Scientist: How does a small protein grip a surface made largely of loops, where aromatic and aliphatic side chains lie among charges and exposed backbone? That is the problem for this 68-residue minibinder against a DUF4262 domain-containing protein from Oscillospiraceae.

The target sequence is MKEELTMNNAVNWIYHYVSNNVKCDICGKEENKLPDYVCDAHTHGMNKYSHLEFQVVIDYGPKEVGRLLNIMGIKVRDGERFKSGDRIKGLYLDCDVELREIPDTCGTPVLRIIIPDRENKWPEESGYPYNMQMLATQALYTFKKTE

The starting binder is RPDFSNPKSFDEMSLFEQFHILLAVMVSRGLTPEERAEYLKVKKKLAEKGYKIEIPAENLKKIEENSQ

This is the structural model for those sequences.
């Protein structure tokens, strides 16, 4: 797959959007299934600013999750630094989000953008799919079948 | 914000979705006895279908904390 330059040329990172049974072109893994309404959208390139990558796992679609990731990337480019527990205003009119450090599929920490549900409950108190944000990234993917 | 206009009941979900939901609840607050019975049933059904269940260490640690 050719990497799409949907991120405009003004940014120095890319993001990948993995949803449902989509094969990751970087790792080449097959049978990467995610639950409905769950994605693995994450940045590559925040290391240029000595910063953790960002991730979104609520599948609001590639355009919306990309918007969130790019806003956070721009903030880092412009000098902001983020850590687990930070509350971020301004991504949505009706709620804040919270950053949480969560391991990716390789065990490397990323900052997941935790989105509360429509009743503004955090994942500890929300239902599907928002409660999926409690799971480490590897646990979001379906299990391999023994052969 | 976008919303999810087609909510499923738990019984309408696949075994994978049921497992993931119960796992998330277990990581967040722990399971009631009824929920734990359901978790074990779903886990058993997945194993019978030949799936290998691996829970990341970070989630296992949280599960253990919630059982205290």
């Amino acid at each position: 797959m050719k990497e799409e330059l949907t991120m405009n040329n003004a940014v120095n990172w890319i993001y990948h959007y993995v949803s449902n049974n989509v094969k990751c072109d970087i790792c080449g893994k097959e049978e990467n299934k995610l639950p409905d309404y769950v994605c693995d959208a994450h940045t590559h390139g925040m290391n240029k600013y000595s910063h953790l990558e960002f991730q979104v796992v609520i599948d609001y679609g590639p355009k919306e999750v990309g918007r969130l990731l790019n806003i956070m990337g721009i903030k880092v480019r412009d000098g902001e630094r983020f850590k687990s527990g930070d509350r971020i205003k301004g991504l949505y009119l009706d709620c804040d989000v919270e950053l949480r450090e969560i391991p990716d599929t390789c065990g490397t920490p990323v900052l997941r953008i935790i989105i509360p549900d429509r009743e503004n409950k955090w994942p500890e108190e929300s239902g599907y799919p928002y409660n999926m944000q409690m799971l480490a990234t590897q646990a979001l993917y379906t299990f391999k079948k023994t052969e | 914000r976008p919303d999810f206009s087609n909510p499923k009941s738990f019984d309408e979900m696949s075994l994978f979705e049921q497992f993931h939901i119960l796992l998330a609840v277990m990581v967040s607050r722990g399971l009631t006895p009824e929920e734990r019975a359901e978790y074990l049933k779903v886990k058993k059904k997945l194993a019978e279908k030949g799936y290998k269940i691996e829970i990341p260490a970070e989630n296992l640690k949280k599960i253990e904390e919630n059982s205290q």

Colleague: Every structure and change in binding here comes from computation, not from measurement. Replacements are always in the binder, and each variant is compared with the parent, the best design so far.

Scientist: What comes of L to F at position 23 with A to E at position 24, in the first helix?

Colleague: Predicted affinity falls. In the parent, both residues touch target L135, and A24 also meets target N131. The variant has no reliable pose, so crowding or a poorly placed charge is only a possible cause.

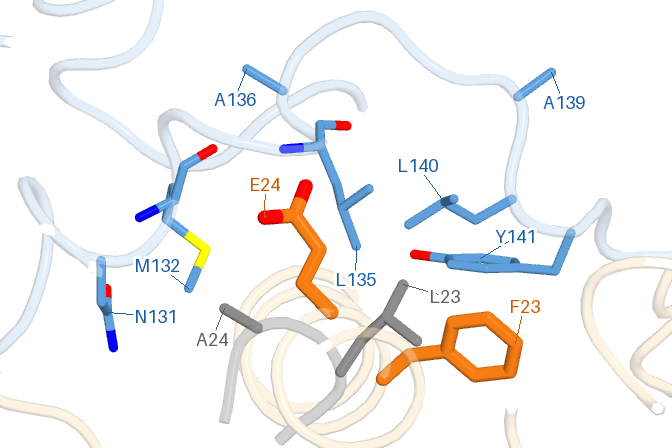
L to F at position 23 and A to E at position 24 near target N131 and L135, with old side chains gray, new ones orange and target residues blue. Throughout, dashed lines are the polar contacts of just the one model drawn; a bond that most other predictions lack is treated as absent in the text.

Scientist: And V to E at position 25, in the first helix, with E to A at position 58, in the third?

Colleague: Predicted affinity is essentially unchanged, so the parent stays. Either residue at 25 only grazes target N131, and alanine at 58 rests against target P103 as glutamate does.

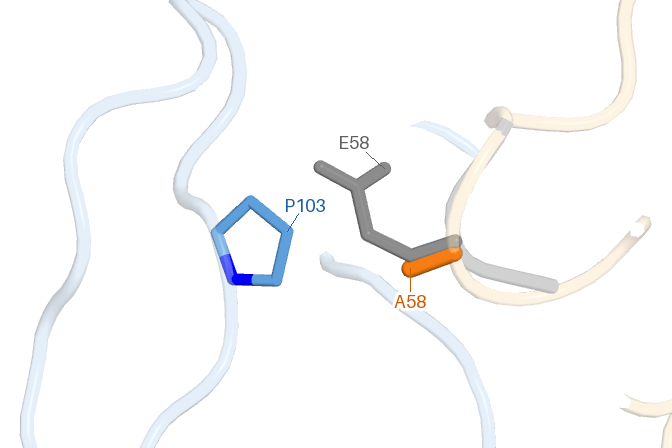
E to A at position 58, beside target P103.

Scientist: What about P to I at position 7, in the opening loop, with N to Q at position 59, in the third helix?

Colleague: A large predicted gain makes this the parent. I7 reaches target Y37, whereas proline has no lasting contact. The longer Q59 keeps asparagine's hydrogen bond to the backbone of target A136 and adds one to that of M134. Either replacement could be responsible. Meanwhile, target F143 trades packing against binder F16, F19 and L46 for a backbone hydrogen bond with binder K52.

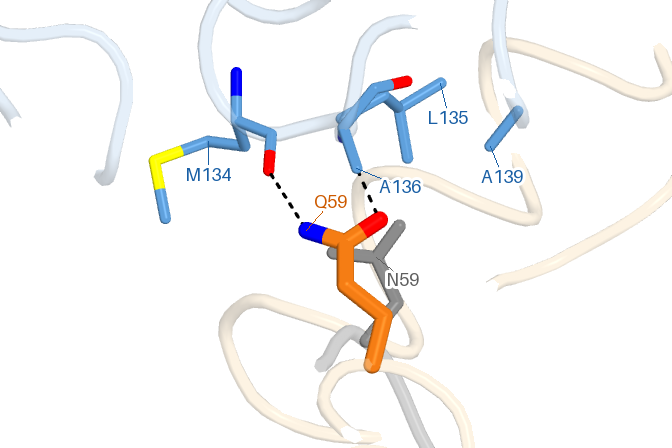
N to Q at position 59, with target M134, L135 and A136.

Scientist: Suppose we take E to K at position 17, in the first helix, and P to D at position 56, in the loop before the third.

Colleague: Predicted affinity falls sharply, and no dependable pose emerges. Binder E17 lies near the like-charged target D36, which makes lysine look attractive, but it also hydrogen-bonds to that residue's backbone. Binder P56 rests on target A136. Losing either contact might matter.

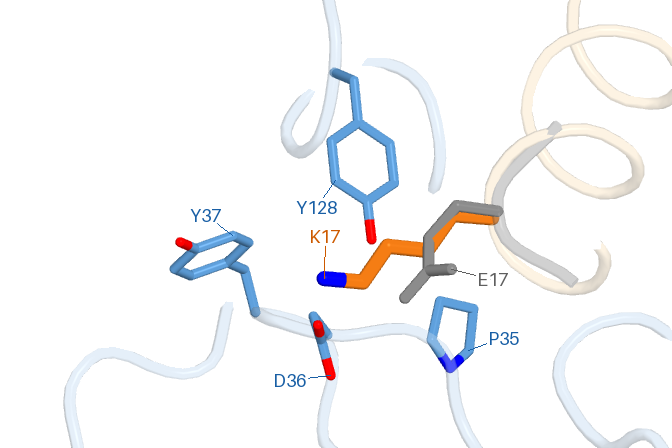
E to K at position 17 near target D36 and Y128, with the variant laid onto the parent's pose.

Scientist: And E to K at position 17 with A to V at position 24?

Colleague: Again there is a large predicted loss, without a trustworthy pose. The shared lysine is suspect, but valine could also crowd the spot where alanine meets target L135.

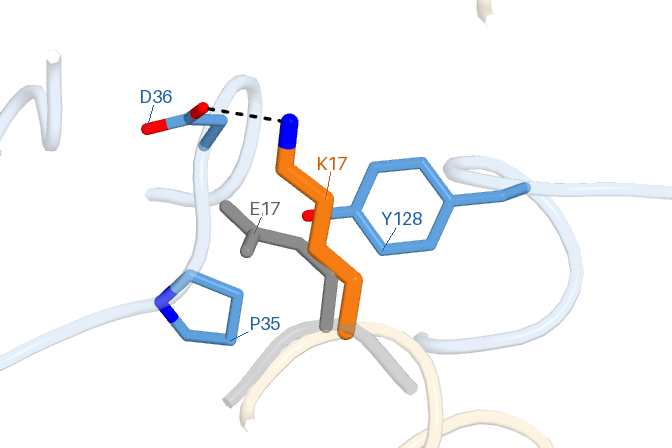
E to K at position 17, with target P35, D36 and Y128.

Scientist: What does F to I at position 19 do alone?

Colleague: It is predicted to improve binding and is carried forward. Neither the parent's phenylalanine nor the isoleucine touches the target consistently from this first-helix position, so the contacts don't explain the gain.

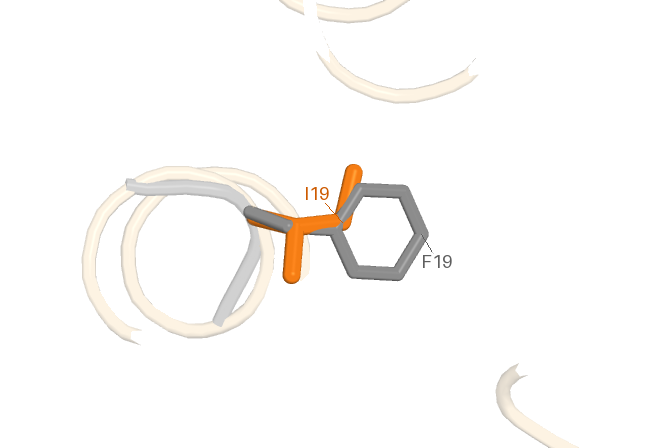
F to I at position 19, with no target residue near enough to draw.

Scientist: How about R to P at position 1 with S to Q at position 28, in the first helix?

Colleague: Predicted affinity rises, and both join the parent. Proline gives up arginine's salt bridge to target D94 and its hydrogen bonds to the target backbone, but meets target I115 and removes a positive side chain near target R118. Where serine only brushes the surface, Q28 hydrogen-bonds to target N131 and the backbone of target P123 and S126. Longer reach and less repulsion may both contribute.

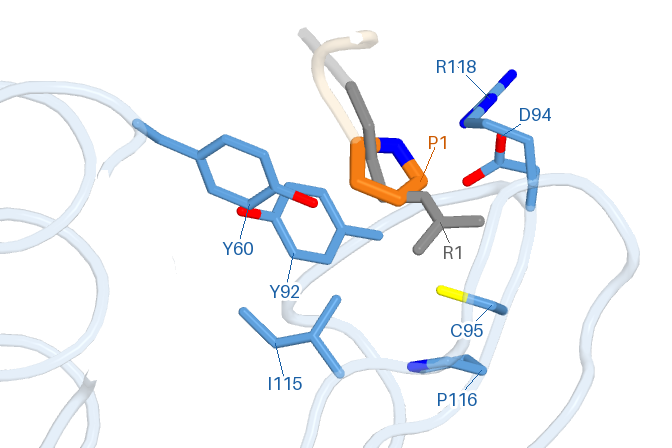
R to P at position 1, among target Y92, D94, I115 and R118.

Scientist: Take I to M at position 19 together with Q to R at position 59.

Colleague: That pair is predicted to impair binding severely. Position 19 has little contact either way. R59 loses glutamine's hydrogen bonds to the backbone of target M134 and A136 and merely skims the surface. That seems the likelier cause, though position 19 can matter without touching the target.

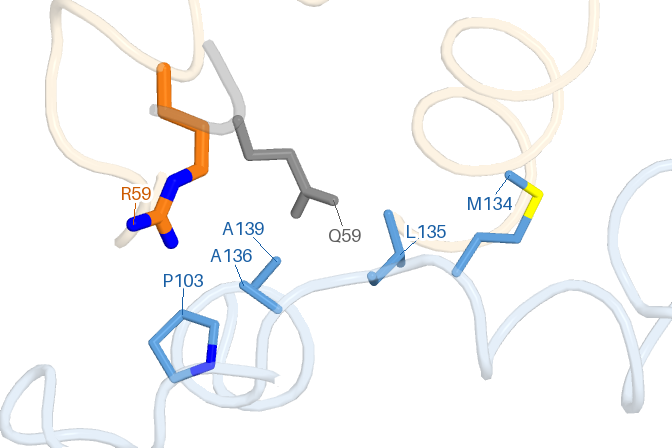
Q to R at position 59, near target P103, M134 and A136.

Scientist: What happens with H to L at position 20, in the first helix?

Colleague: Predicted affinity falls steeply. Histidine hydrogen-bonds to the backbone of target A139, L140 and Y141 while packing against target P35. Leucine still meets P35, but its side chain cannot form hydrogen bonds, which suggests that hydrophobic bulk alone is insufficient here.

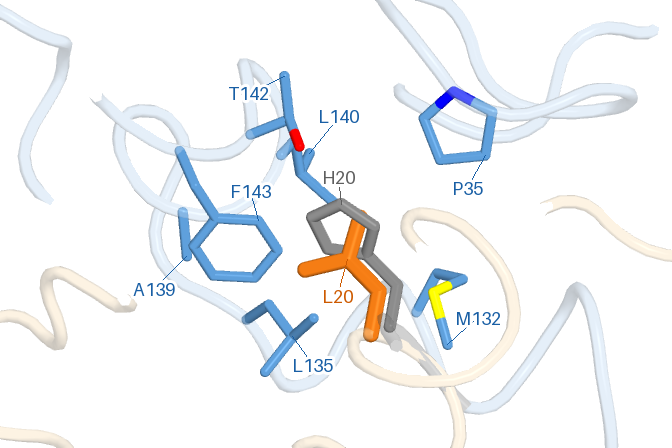
H to L at position 20, with target P35, A139 and L140.

Scientist: And H to R at position 20, with P to E at position 2 in the opening loop?

Colleague: The predicted loss is large. Arginine keeps those backbone hydrogen bonds and adds one to target T142, while E2 loses proline's packing against target Y60 and Y92. The cost could lie in that loop or in arginine's size and charge. Preserving the hydrogen bonds does not protect this pair.

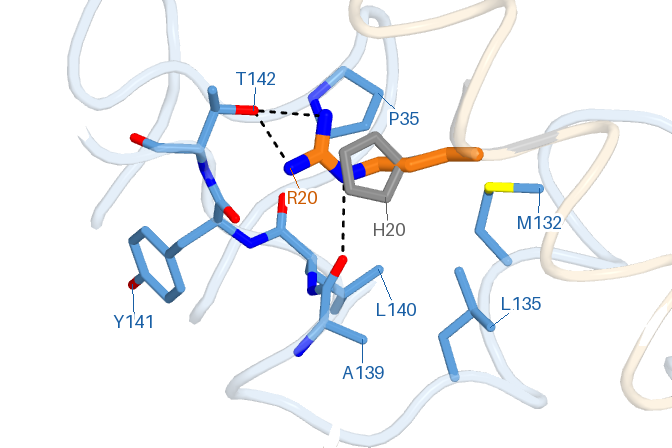
H to R at position 20, with target A139, L140, Y141 and T142.

Scientist: What of F to W at position 4, also in the opening loop, with L to D at position 23?

Colleague: Predicted affinity falls a long way, and the pose is uncertain. Binder F4 nestles among target Y37, I58, Y60, P129 and Y130, where tryptophan may not fit. Aspartate at 23 would put a charge where leucine meets the nonpolar target L135.

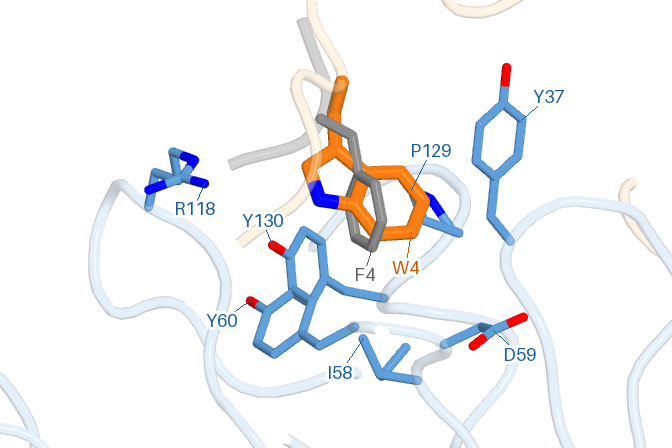
F to W at position 4, among target Y37, I58, Y60 and Y130.

Scientist: How does I to K at position 7 fare with A to I at position 24?

Colleague: It brings a heavy predicted loss. Lysine gives up isoleucine's packing against target Y37 and Y128. I24 adds target M132 to alanine's contacts, yet binder E17 and H20 lose hydrogen bonding to the target backbone, perhaps because the extra bulk nudges the helix.

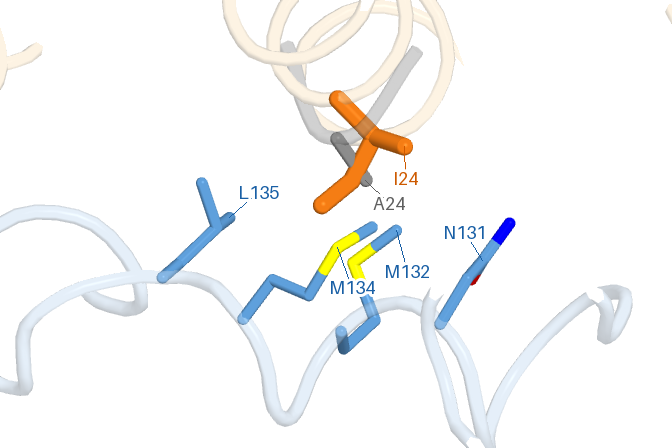
A to I at position 24, beside target N131, M132 and L135.

Scientist: Consider I to V at position 21, in the first helix, with Y to F at position 51, in the loop after the second.

Colleague: Together they are predicted to impair binding. Valine still touches target Y128, and phenylalanine keeps target T142 and K144 but loses K33. Binder E17 and H20 again lose hydrogen bonds, so small trims may be felt elsewhere.

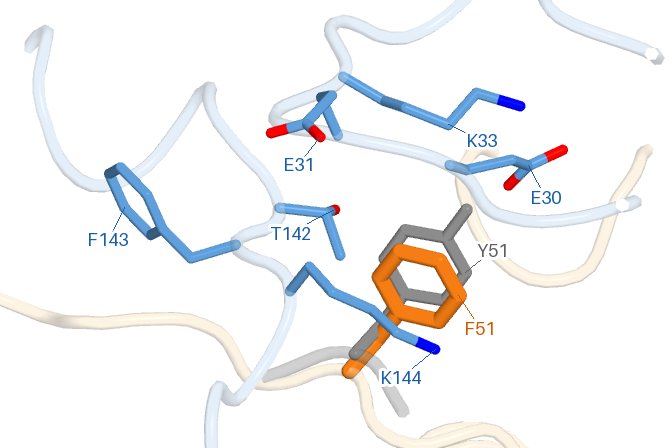
Y to F at position 51, near target K33, T142 and K144.

Scientist: And P to K at position 1?

Colleague: Predicted affinity holds about level, and proline stays. Lysine retains packing against target Y92, C95 and I115, and hydrogen-bonds to the backbone of target P116 and D117 in place of proline's link to target R118. The terminus seems to accept different arrangements.

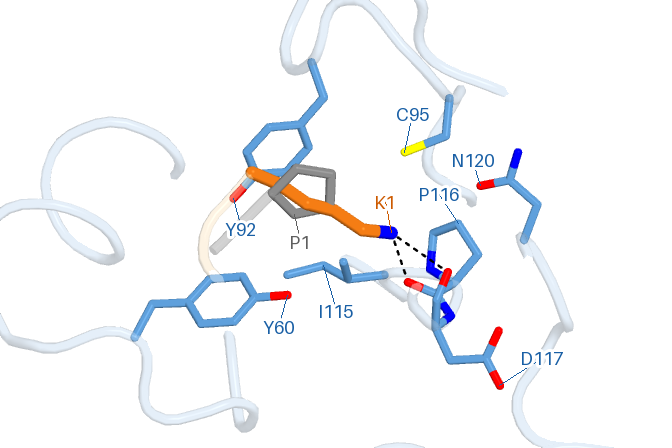
P to K at position 1, with target Y92, C95, I115 and D117.

Scientist: What follows from F to W at position 4 with H to G at position 20?

Colleague: A large predicted loss follows, with no credible pose. Glycine removes histidine's hydrogen-bonding ring and tends to destabilize helices. Since removing histidine is already costly with leucine, this says little about tryptophan itself.

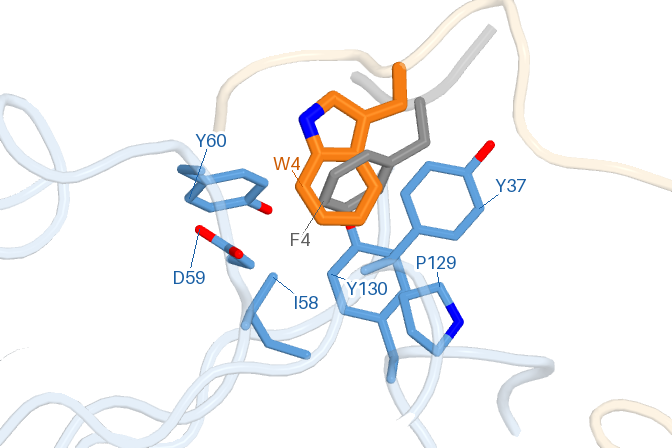
F to W at position 4, with target Y37, Y60, P129 and Y130.

Scientist: How about H to Q at position 20 and V to E at position 27, along the same helix?

Colleague: Predicted affinity falls greatly, and the binder cannot be placed reliably. Glutamine can hydrogen-bond but may not reproduce the ring's geometry, while glutamate puts a charge where valine meets target M134. Their effects cannot be separated.

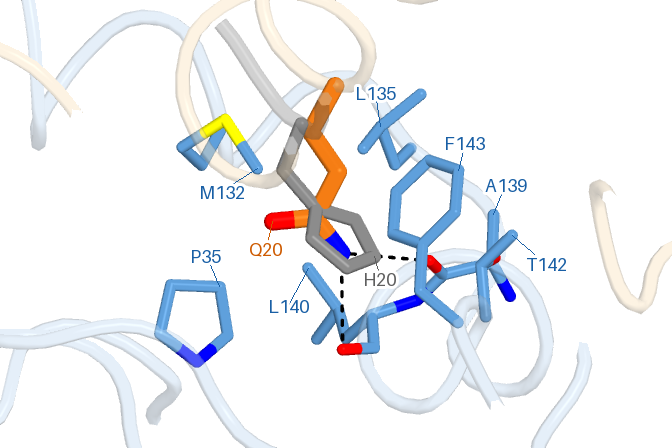
H to Q at position 20, near target P35, A139 and L140.

Scientist: And A to G at position 47, in the second helix, with K to R at position 52, in the following loop?

Colleague: There is little predicted change, so neither is kept. Position 47 hardly reaches the target. R52 preserves lysine's backbone-to-backbone hydrogen bond with target F143, and its added bond to the backbone of target K144 brings no evident benefit.

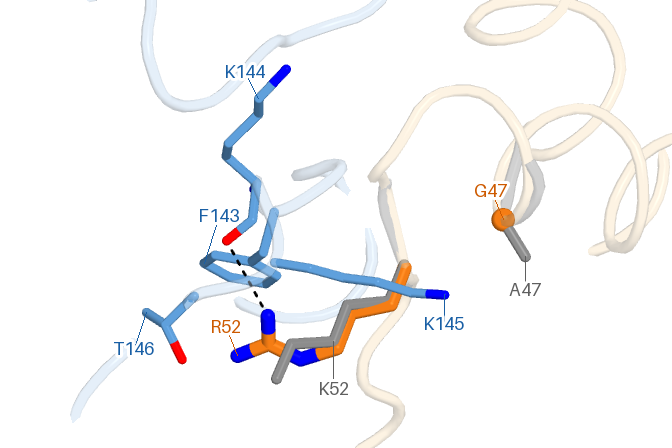
K to R at position 52 and A to G at position 47, beside target F143, K144 and K145.

Scientist: What does P to H at position 56 do?

Colleague: It is predicted to impair binding strongly. Proline sits against target A136 and Q138, whereas histidine engages target A139 through T142 in a shifted pose. Binder P1, F16 and E17 lose contacts, so the new local interactions seem to come at the expense of the wider fit.

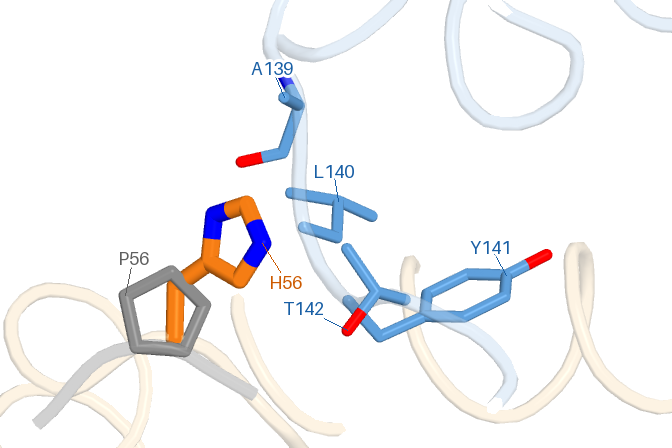
P to H at position 56 near target A139 through T142, with the parent laid onto the new pose.

Scientist: Which design comes out best overall?

Colleague: The one carrying R to P at position 1, P to I at position 7, F to I at position 19, S to Q at position 28 and N to Q at position 59. Its predicted affinity is far above the starting binder's, and its interface is modelled with confidence.

Its sequence is PPDFSNIKSFDEMSLFEQIHILLAVMVQRGLTPEERAEYLKVKKKLAEKGYKIEIPAEQLKKIEENSQ

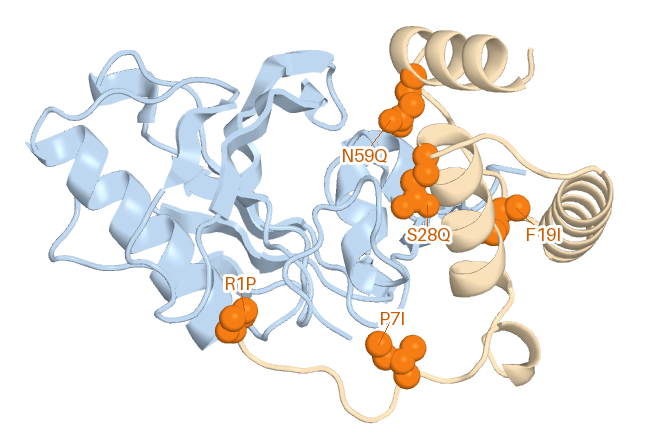
The whole final complex, with the target pale blue, the binder pale orange and side chains that differ from the start as orange spheres.

Scientist: So what does this target want from a binder?

Colleague: The predictions favor nonpolar packing combined with hydrogen bonds to exposed target backbone. Single replacements support histidine over leucine at binder position 20, proline over histidine at 56 and, for unclear reasons, isoleucine over phenylalanine at 19. Paired replacements suggest glutamines at 28 and 59 to reach the backbone, F4 and I7 against the target's tyrosines, and nonpolar L23, small A24 and V27 along target M134 and L135. They also favor keeping binder P2, E17, I21 and Y51, while positions 1, 25, 47, 52 and 58 show some tolerance. They argue against charges on the nonpolar contacts, extra bulk at 24, lysine at 17, and new contacts that disturb the existing fit.